User: The target is a bacterial CUB domain-containing protein.

Target sequence: MNPGDVFRWKDFPYPKFGKEIKPRWFIYLGHTNVFQDPVIVHICTTTTNEGDFQKRGKRESHRYFLFELGKHPFDEQCLLDFDEDPYPFPQKDLECKPDIELKGSLDVGTLRIIYEGIYQSKHYSRTIKNDIYFSLKDIRGIGSLKKP

Starting minibinder: SRRDRLMFQVYYLLYKFDDEDDEEFDERLRREGFSEEVRELVKELRKLLREAREAQVENDDAGGRDPEIRRKMEELREEIRETYRELYRRLAQ

Co-folded model of the target and the binder:
């Protein structure tokens, strides 16, 4: 898997410290830039609960990107919440899981827009932003990205 | 597994709170219930990861061609791997 890939994790073990195991959709945002073992991957989840982001919803003030049905490798219209934390995983934990299914990749224009949202987020530490920056900056067609 | 869950929690804290000073970060680890032994390993890993990031910047500035910087990076990689393995083992308590 590479930065920009969209995948479904059937039995995602826990969303951070939650106890529920359920299917979740993720975007591969980037990986550690350092020459280290294990390599750590930064992923983020999406949600179909658009109501949370509407007036009087629990996430009304959250910034988001809308993935319109049919334009991206998702099975449903969904949102990326820029004001939610990403997840770090050892790369090896993602490579050998039979319950992970690659669904496709985001186009470079969409990746650039998502990076700009991440750049502004307080939920992504400077270290996470730098890892994502270095993972995306050399992608053909992405253009100039602001360095964190 | 419980070990995998705890390891995920450690990496989450390492990357989410990398901007905290050492005292703030140690207190956060303590509040999460990690033993003194585990906290020392996590703090060592944190230190090594910061050193590796600095070495990567030096390597990029040198065009990736300075053998002494590359040697330093390889040494840090091995220390990070060893610290990770020890931490993972200790989390199996």
């Amino acid at each position: 898997m590479n930065p920009g890939d969209v995948f479904r994790w059937k039995d995602f073990p826990y969303p951070k410290f939650g106890k529920e195991i359920k299917p979740r959709w993720f975007i591969y945002l980037g990986h550690t830039n350092v020459f280290q073992d294990p390599v750590i991957v930064h992923i983020c989840t999406t949600t179909t609960n658009e109501g949370d982001f509407q007036k009087r919803g629990k996430r009304e003030s959250h910034r988001y990107f809308l993935f319109e049905l049919g334009k991206h490798p998702f099975d449903e219209q969904c949102l990326l919440d820029f004001d939610e934390d990403p997840y770090p995983f050892p790369q090896k934990d993602l490579e050998c899981k039979p319950d992970i299914e690659l669904k496709g990749s985001l186009d470079v224009g969409t990746l650039r827009i998502i990076y700009e949202g991440i750049y502004q987020s307080k939920h992504y530490s400077r270290t996470i932003k730098n890892d994502i920056y270095f993972s995306l900056k050399d992608i053909r067609g992405i253009g100039s990205l602001k360095k964190p | 597994s419980r070990r995998d869950r705890l390891m995920f929690q450690v990496y989450y804290l390492l990357y989410k709170f990398d901007d905290e000073d050492d005292e703030e970060f140690d207190e956060r680890l303590r509040r999460e219930g990690f033993s003194e032994e585990v906290r020392e390993l996590v703090k060592e890993l944190r230190k090594l990861l910061r050193e590796a990031r600095e070495a990567q910047v030096e390597n990029d500035d040198a065009g990736g061609r300075d053998p002494e910087i590359r040697r330093k990076m390889e040494e840090l990689r091995e220390e990070i791997r060893e610290t990770y393995r020890e931490l993972y083992r200790r989390l199996a308590q």

Reply: Every structure and binding outcome here comes from computation rather than experiment.

User: The binder's Y11 rests against target I40 and P88, and its Y84 against target P38. What would you expect Y11→F + Y84→V to do to binding?

Reply: Probably weaken it, so the start remains the running best. Both replacements keep those partners, though binder F8 loses target P88. The smaller valine may cover P38 less well, but neither change is isolated.

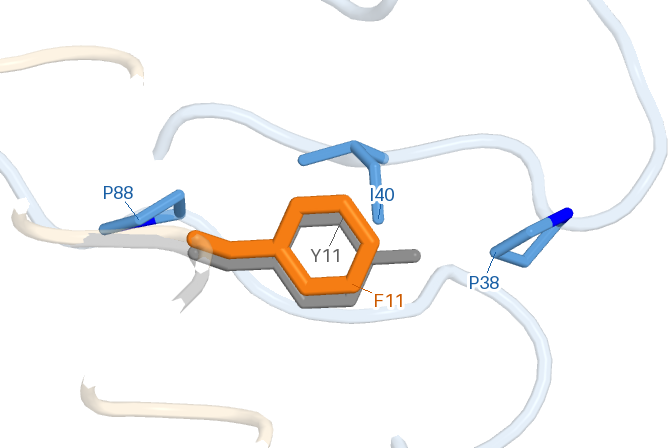
Y11→F beside target P38, I40 and P88, with the old side chain gray, the new one orange and target residues blue. The close-ups each come from a single predicted structure, whose polar contacts are dashed; a bond that most other predictions lack is treated as absent in the text.

User: Binder D4 makes a backbone hydrogen bond to target Y14, and E74 lies against target F35. Would D4→F + E74→W be worth keeping?

Reply: No, predicted binding declines sharply. F4 meets target Y14 and D93 without that bond, and W74 stays on F35. Two bulky aromatics may fit poorly where acids sat.

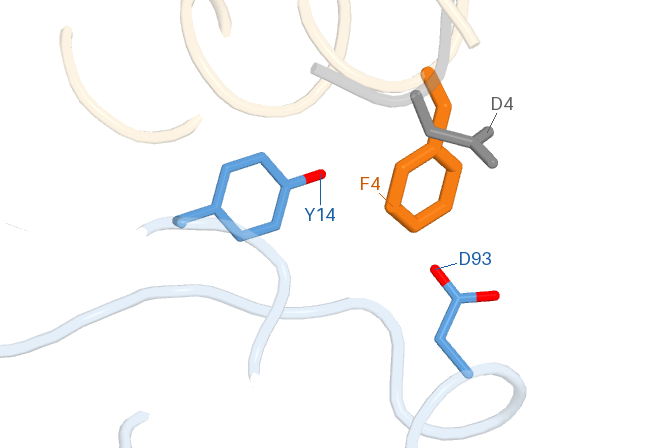
D4→F with target Y14 and D93.

User: Binder Y15 nestles among target T32, I40, H42, T127 and I128. L49 grazes target Q36, and A52 touches target V34. Is Y15→R + L49→Q + A52→M tolerated?

Reply: No, much of the predicted affinity is lost. R15 forms a salt bridge with target D131 but gives up T32, I40 and T127, while Q49 and M52 hardly reach the target. A charge probably cannot replace a ring in this partly nonpolar pocket.

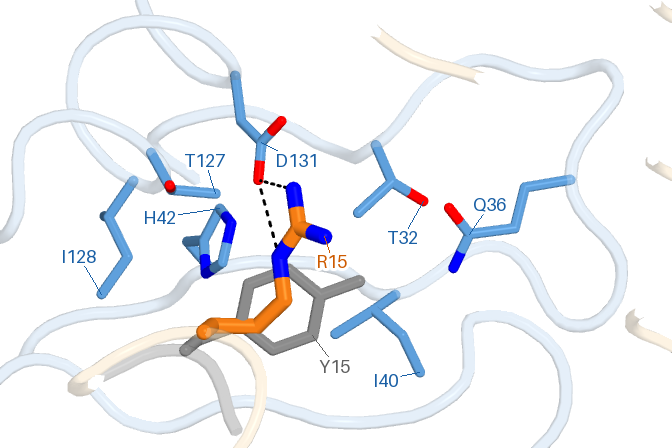
Y15→R with target T32, I40, H42, T127, I128 and D131.

User: Binder D60 only brushes target F134, and E74 sits on target F35. Before I order D60→H + E74→W, does it hurt binding?

Reply: Yes, modelled binding suffers. H60 finds no stable partner, W74 keeps F35, and binder R77 and I80 lose target Q36. The tryptophan may disturb its helix's seating, though it never appears alone.

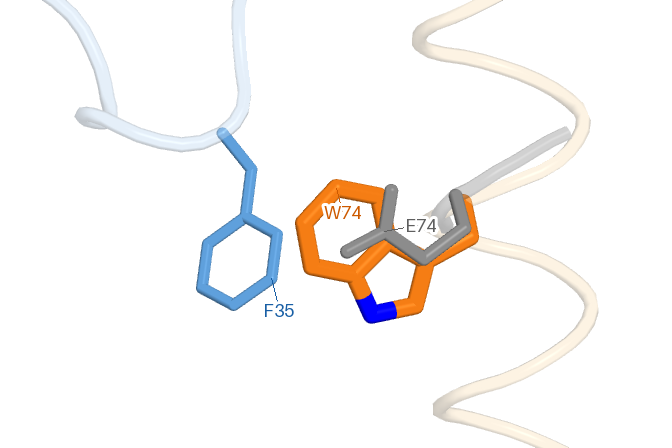
E74→W with target F35.

User: Binder F8 contacts target Y14, Y87, P88 and F89, while D18 hydrogen-bonds to target T127. Evaluate F8→E + D18→E.

Reply: Predicted affinity falls steeply. E18 still bonds to T127. E8 bonds to Y14 but loses Y87 and P88 and approaches the like charge of target D93. An acid in this aromatic patch is the likelier cause.

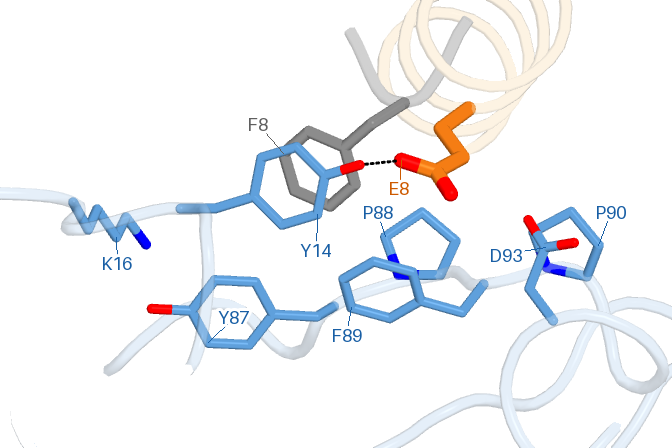
F8→E with target Y14, Y87, P88, F89 and D93.

User: Binder R53 lies along target V34 and T127, and D60 skims target F134. With R53→W + D60→A, would the binder hold more firmly?

Reply: No, about as firmly in the prediction, so the start stays. W53 shifts to target N130 and F134, and A60 has no lasting contact. Gains and losses may cancel.

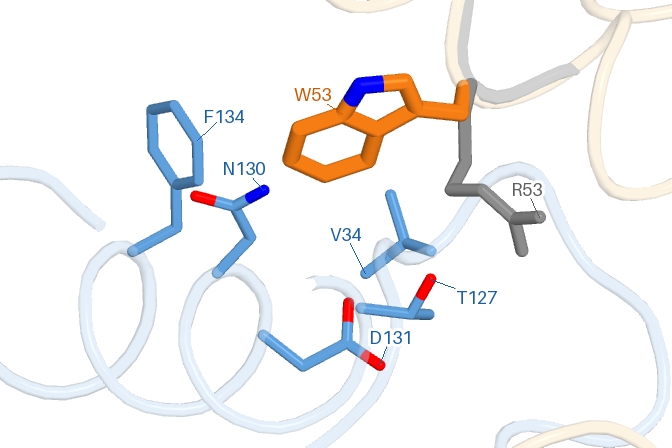
R53→W with target V34, T127, N130 and F134.

User: Binder R53 again starts on target V34 and T127, and R81 has a salt bridge with target D37. What do you expect from R53→L + R81→K?

Reply: Probably stronger binding, making this the running best. L53 settles against target N130, K81 touches D37 without the bridge, and binder D18 gains hydrogen bonds to target S125 and the T127 backbone. Compact leucine may let that region seat better, but the changes share the credit.

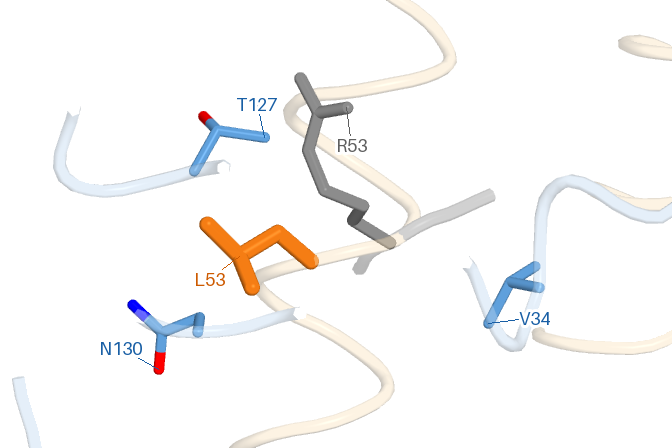
R53→L with target V34, T127 and N130.

User: Binder Y11 now touches target F35, I40, P88 and P90. Q56 meets target N33 and F134, and D60 pairs with target K137 and K147. Is Y11→F + Q56→K + D60→N worth adopting?

Reply: Not especially; computed binding barely changes, and the running best stands. F11 keeps I40 and P88, K56 adds target V34, and N60 loses both salt bridges. Binder K81 gains one with target D37, perhaps compensating. Y11's hydroxyl looks dispensable here.

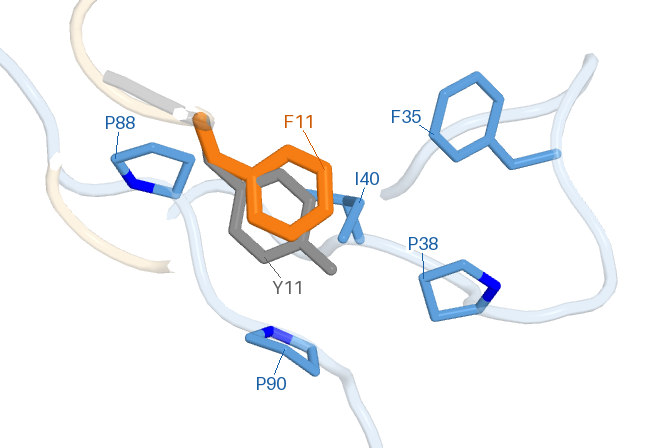
Y11→F with target F35, I40, P88 and P90.

User: Binder Y15 sits against target H42, T127 and I128, D18 bonds to target S125 and T127, and R77 touches target V34 and Q36. Does affinity survive Y15→W + D18→R + R77→L?

Reply: Not intact; it is predicted to drop. W15 makes broader contact and bonds to target D131, but R18 loses its hydrogen bonds and L77 loses Q36. Extra bulk at 15 or 18 may be awkward, though the contacts don't settle the cause.

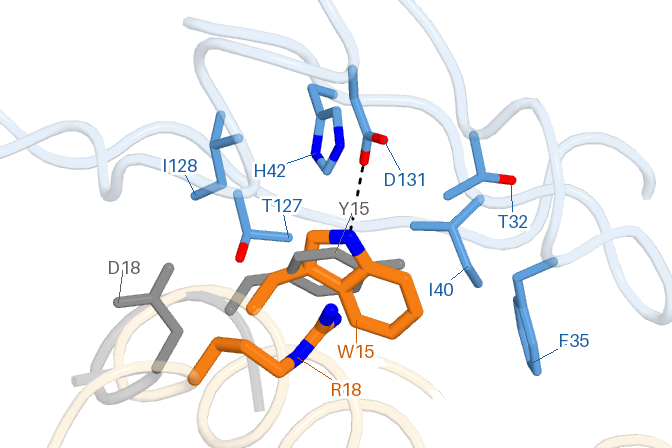
Y15→W + D18→R with target F35, I40, H42, T127 and D131.

User: Binder L53 touches target N130, R77 target V34 and Q36, and I80 target F35. Would L53→Y + R77→T + I80→Y hurt?

Reply: No, it is essentially neutral in the model and isn't carried forward. Y53 hydrogen-bonds to target T32 and D131, while T77 and Y80 lie on F35. Lost contacts with target N33 and D37 may offset this.

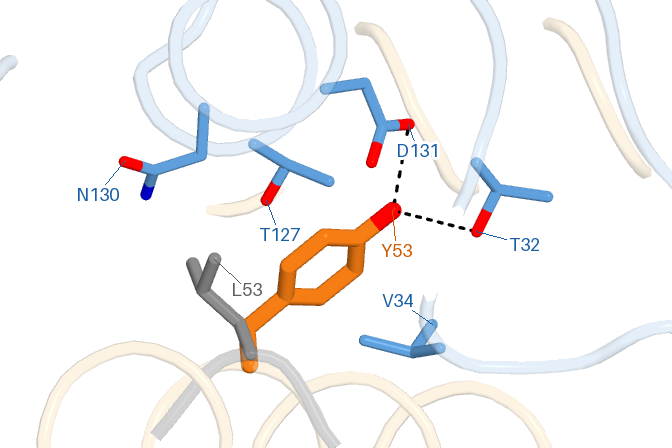
L53→Y with target T32, V34, T127, N130 and D131.

User: Binder F8 occupies the patch around target Y14 and F89, Q56 meets target N33 and F134, and R77 target V34 and Q36. Assess F8→Y + Q56→F + R77→K.

Reply: There is no discernible effect on predicted affinity, so the running best stays. Y8 keeps Y14 and F89 and bonds to target D93, F56 keeps both partners, and K77 bonds to the V34 backbone. Retaining a ring probably preserves position 8's role.

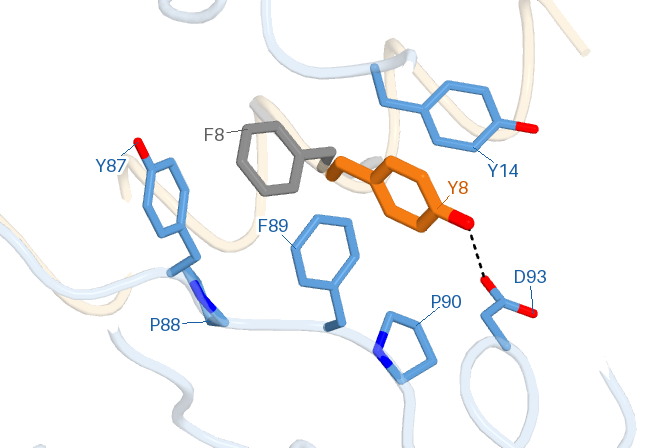
F8→Y with target Y14, F89, P90 and D93.

User: Binder L45 leans on target F35, and V57 on target F134. Would L45→M + V57→T give a firmer hold?

Reply: No, a looser one is expected. M45 keeps F35, but T57 only grazes F134 and target N130. A hydroxyl replacing a methyl plausibly suits the phenyl ring less well.

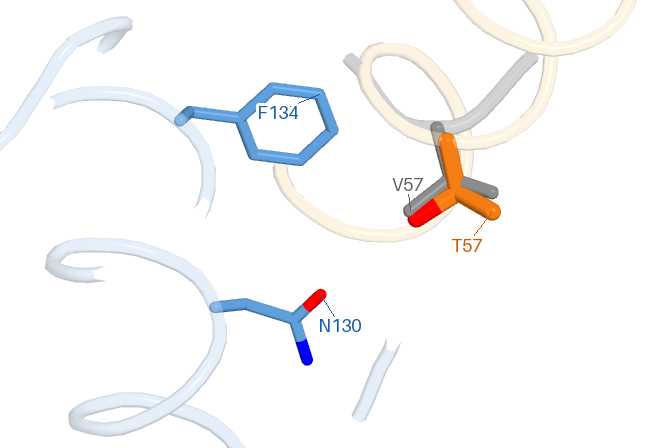
V57→T with target N130 and F134.

User: Binder L76 scarcely reaches target V34, while R77 contacts target V34 and Q36. What should L76→F + R77→K do?

Reply: Probably nothing to binding, and it isn't kept. F76 has no consistent target contact and K77 retains both partners, so the interface seems to notice little.

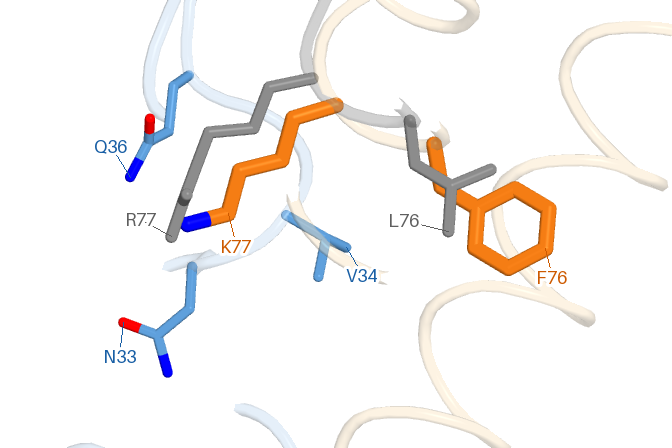
L76→F + R77→K with target N33, V34 and Q36.

User: Binder D18 bonds to target S125 and T127, A52 touches target V34, and N59 has no regular partner. Would D18→A + A52→L + N59→W be worth keeping?

Reply: Yes, predicted binding improves, and this becomes the running best. L52 spans target N33, F35 and Q36, plausibly filling space alanine left open. A18 loses its hydrogen bonds, but binder D19 gains one to the target R126 backbone, and Y15 one to Q36. W59 stays off the target. No change is isolated.

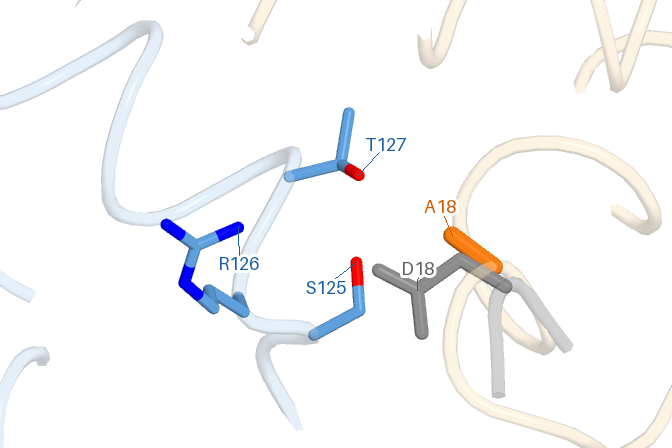
D18→A with target S125, R126 and T127.

User: Binder Y15 now bonds to target Q36, Q56 bonds to target N33, and K47 is away from the target. Is Y15→F + K47→R + Q56→F tolerated?

Reply: No, modelled affinity is lost. R47 makes no stable contact. Both phenylalanines keep their packing but cannot form those hydrogen bonds, and binder L52 slips off N33 and Q36. The missing polar groups may be responsible.

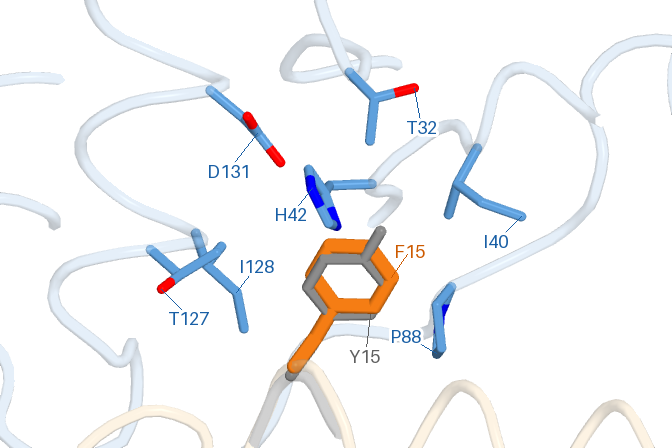
Y15→F with target T32, I40, H42, T127 and I128.

User: With the same bonds to target Q36 and N33 in place, does Y15→F + Q56→F hurt without the change at 47?

Reply: Yes, predicted binding suffers again, so K47→R isn't needed for the decline. The same bonds vanish. Q56→F appeared earlier in a neutral design, which points toward Y15's hydroxyl, although Q56 had no bond to lose then.

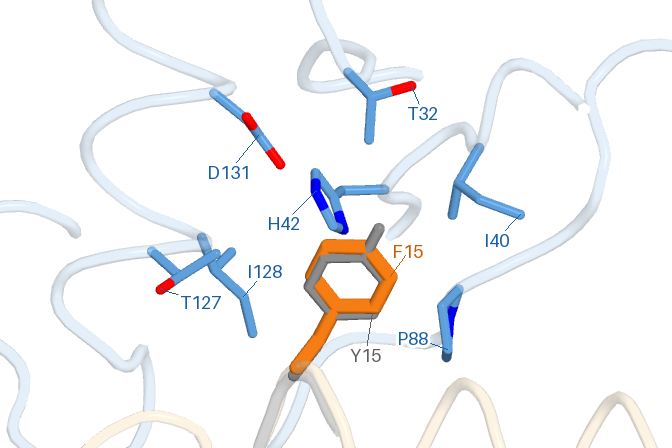
Y15→F with target T32, I40, H42, P88 and I128.

User: Binder Y11 covers target I40 and P88, D60 touches target F134 and pairs with target K137, and K81 meets target D37. Evaluate Y11→K + D60→H + K81→Q.

Reply: Predicted affinity decreases greatly. No reliable bound arrangement emerges, so there are no new contacts to read. A charge against nonpolar I40 and P88 is a plausible cause, though D60→H also featured in an earlier decline.

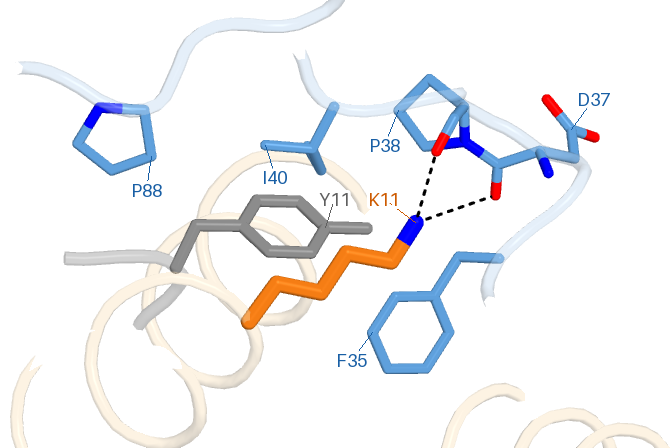
Y11→K with target F35, P38, I40 and P88.

User: Which design is best overall, and what does this target want?

Reply: The best carries D18→A + A52→L + R53→L + N59→W + R81→K. It has a confidently modelled interface and is predicted to bind better than the start.

Final sequence: SRRDRLMFQVYYLLYKFADEDDEEFDERLRREGFSEEVRELVKELRKLLRELLEAQVEWDDAGGRDPEIRRKMEELREEIKETYRELYRRLAQ

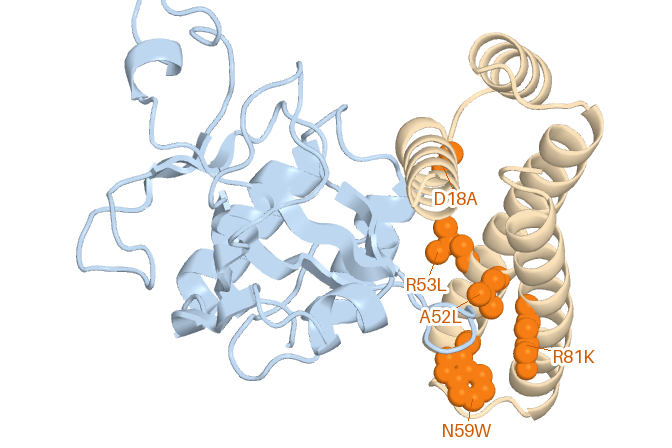
The final complex, with the target pale blue, the binder pale orange and changed side chains as orange spheres.

The predictions favor aromatic rings along the binder's first helix: phenylalanine or tyrosine at 8 against target Y14 and F89, either at 11 over target I40 and P88, and tyrosine at 15, by target H42 and I128, bonding to Q36. Binder Y12 and K16 engage target D85, though neither is varied.

On the third helix, they favor leucines at 52 and 53, against target N33, F35 and Q36 and target T127 and N130 respectively, with glutamine at 56 and valine at 57 by target F134. The fourth helix covers target F35 and accepts several side chains at 77, and alanine suffices at loop position 18.

Since all changes come in groups, the cautions are inferences. The predictions argue against charges at 8, 11 or 15, tryptophan at 74, histidine at 60, threonine at 57, and removing the polar groups at 15 and 56 together.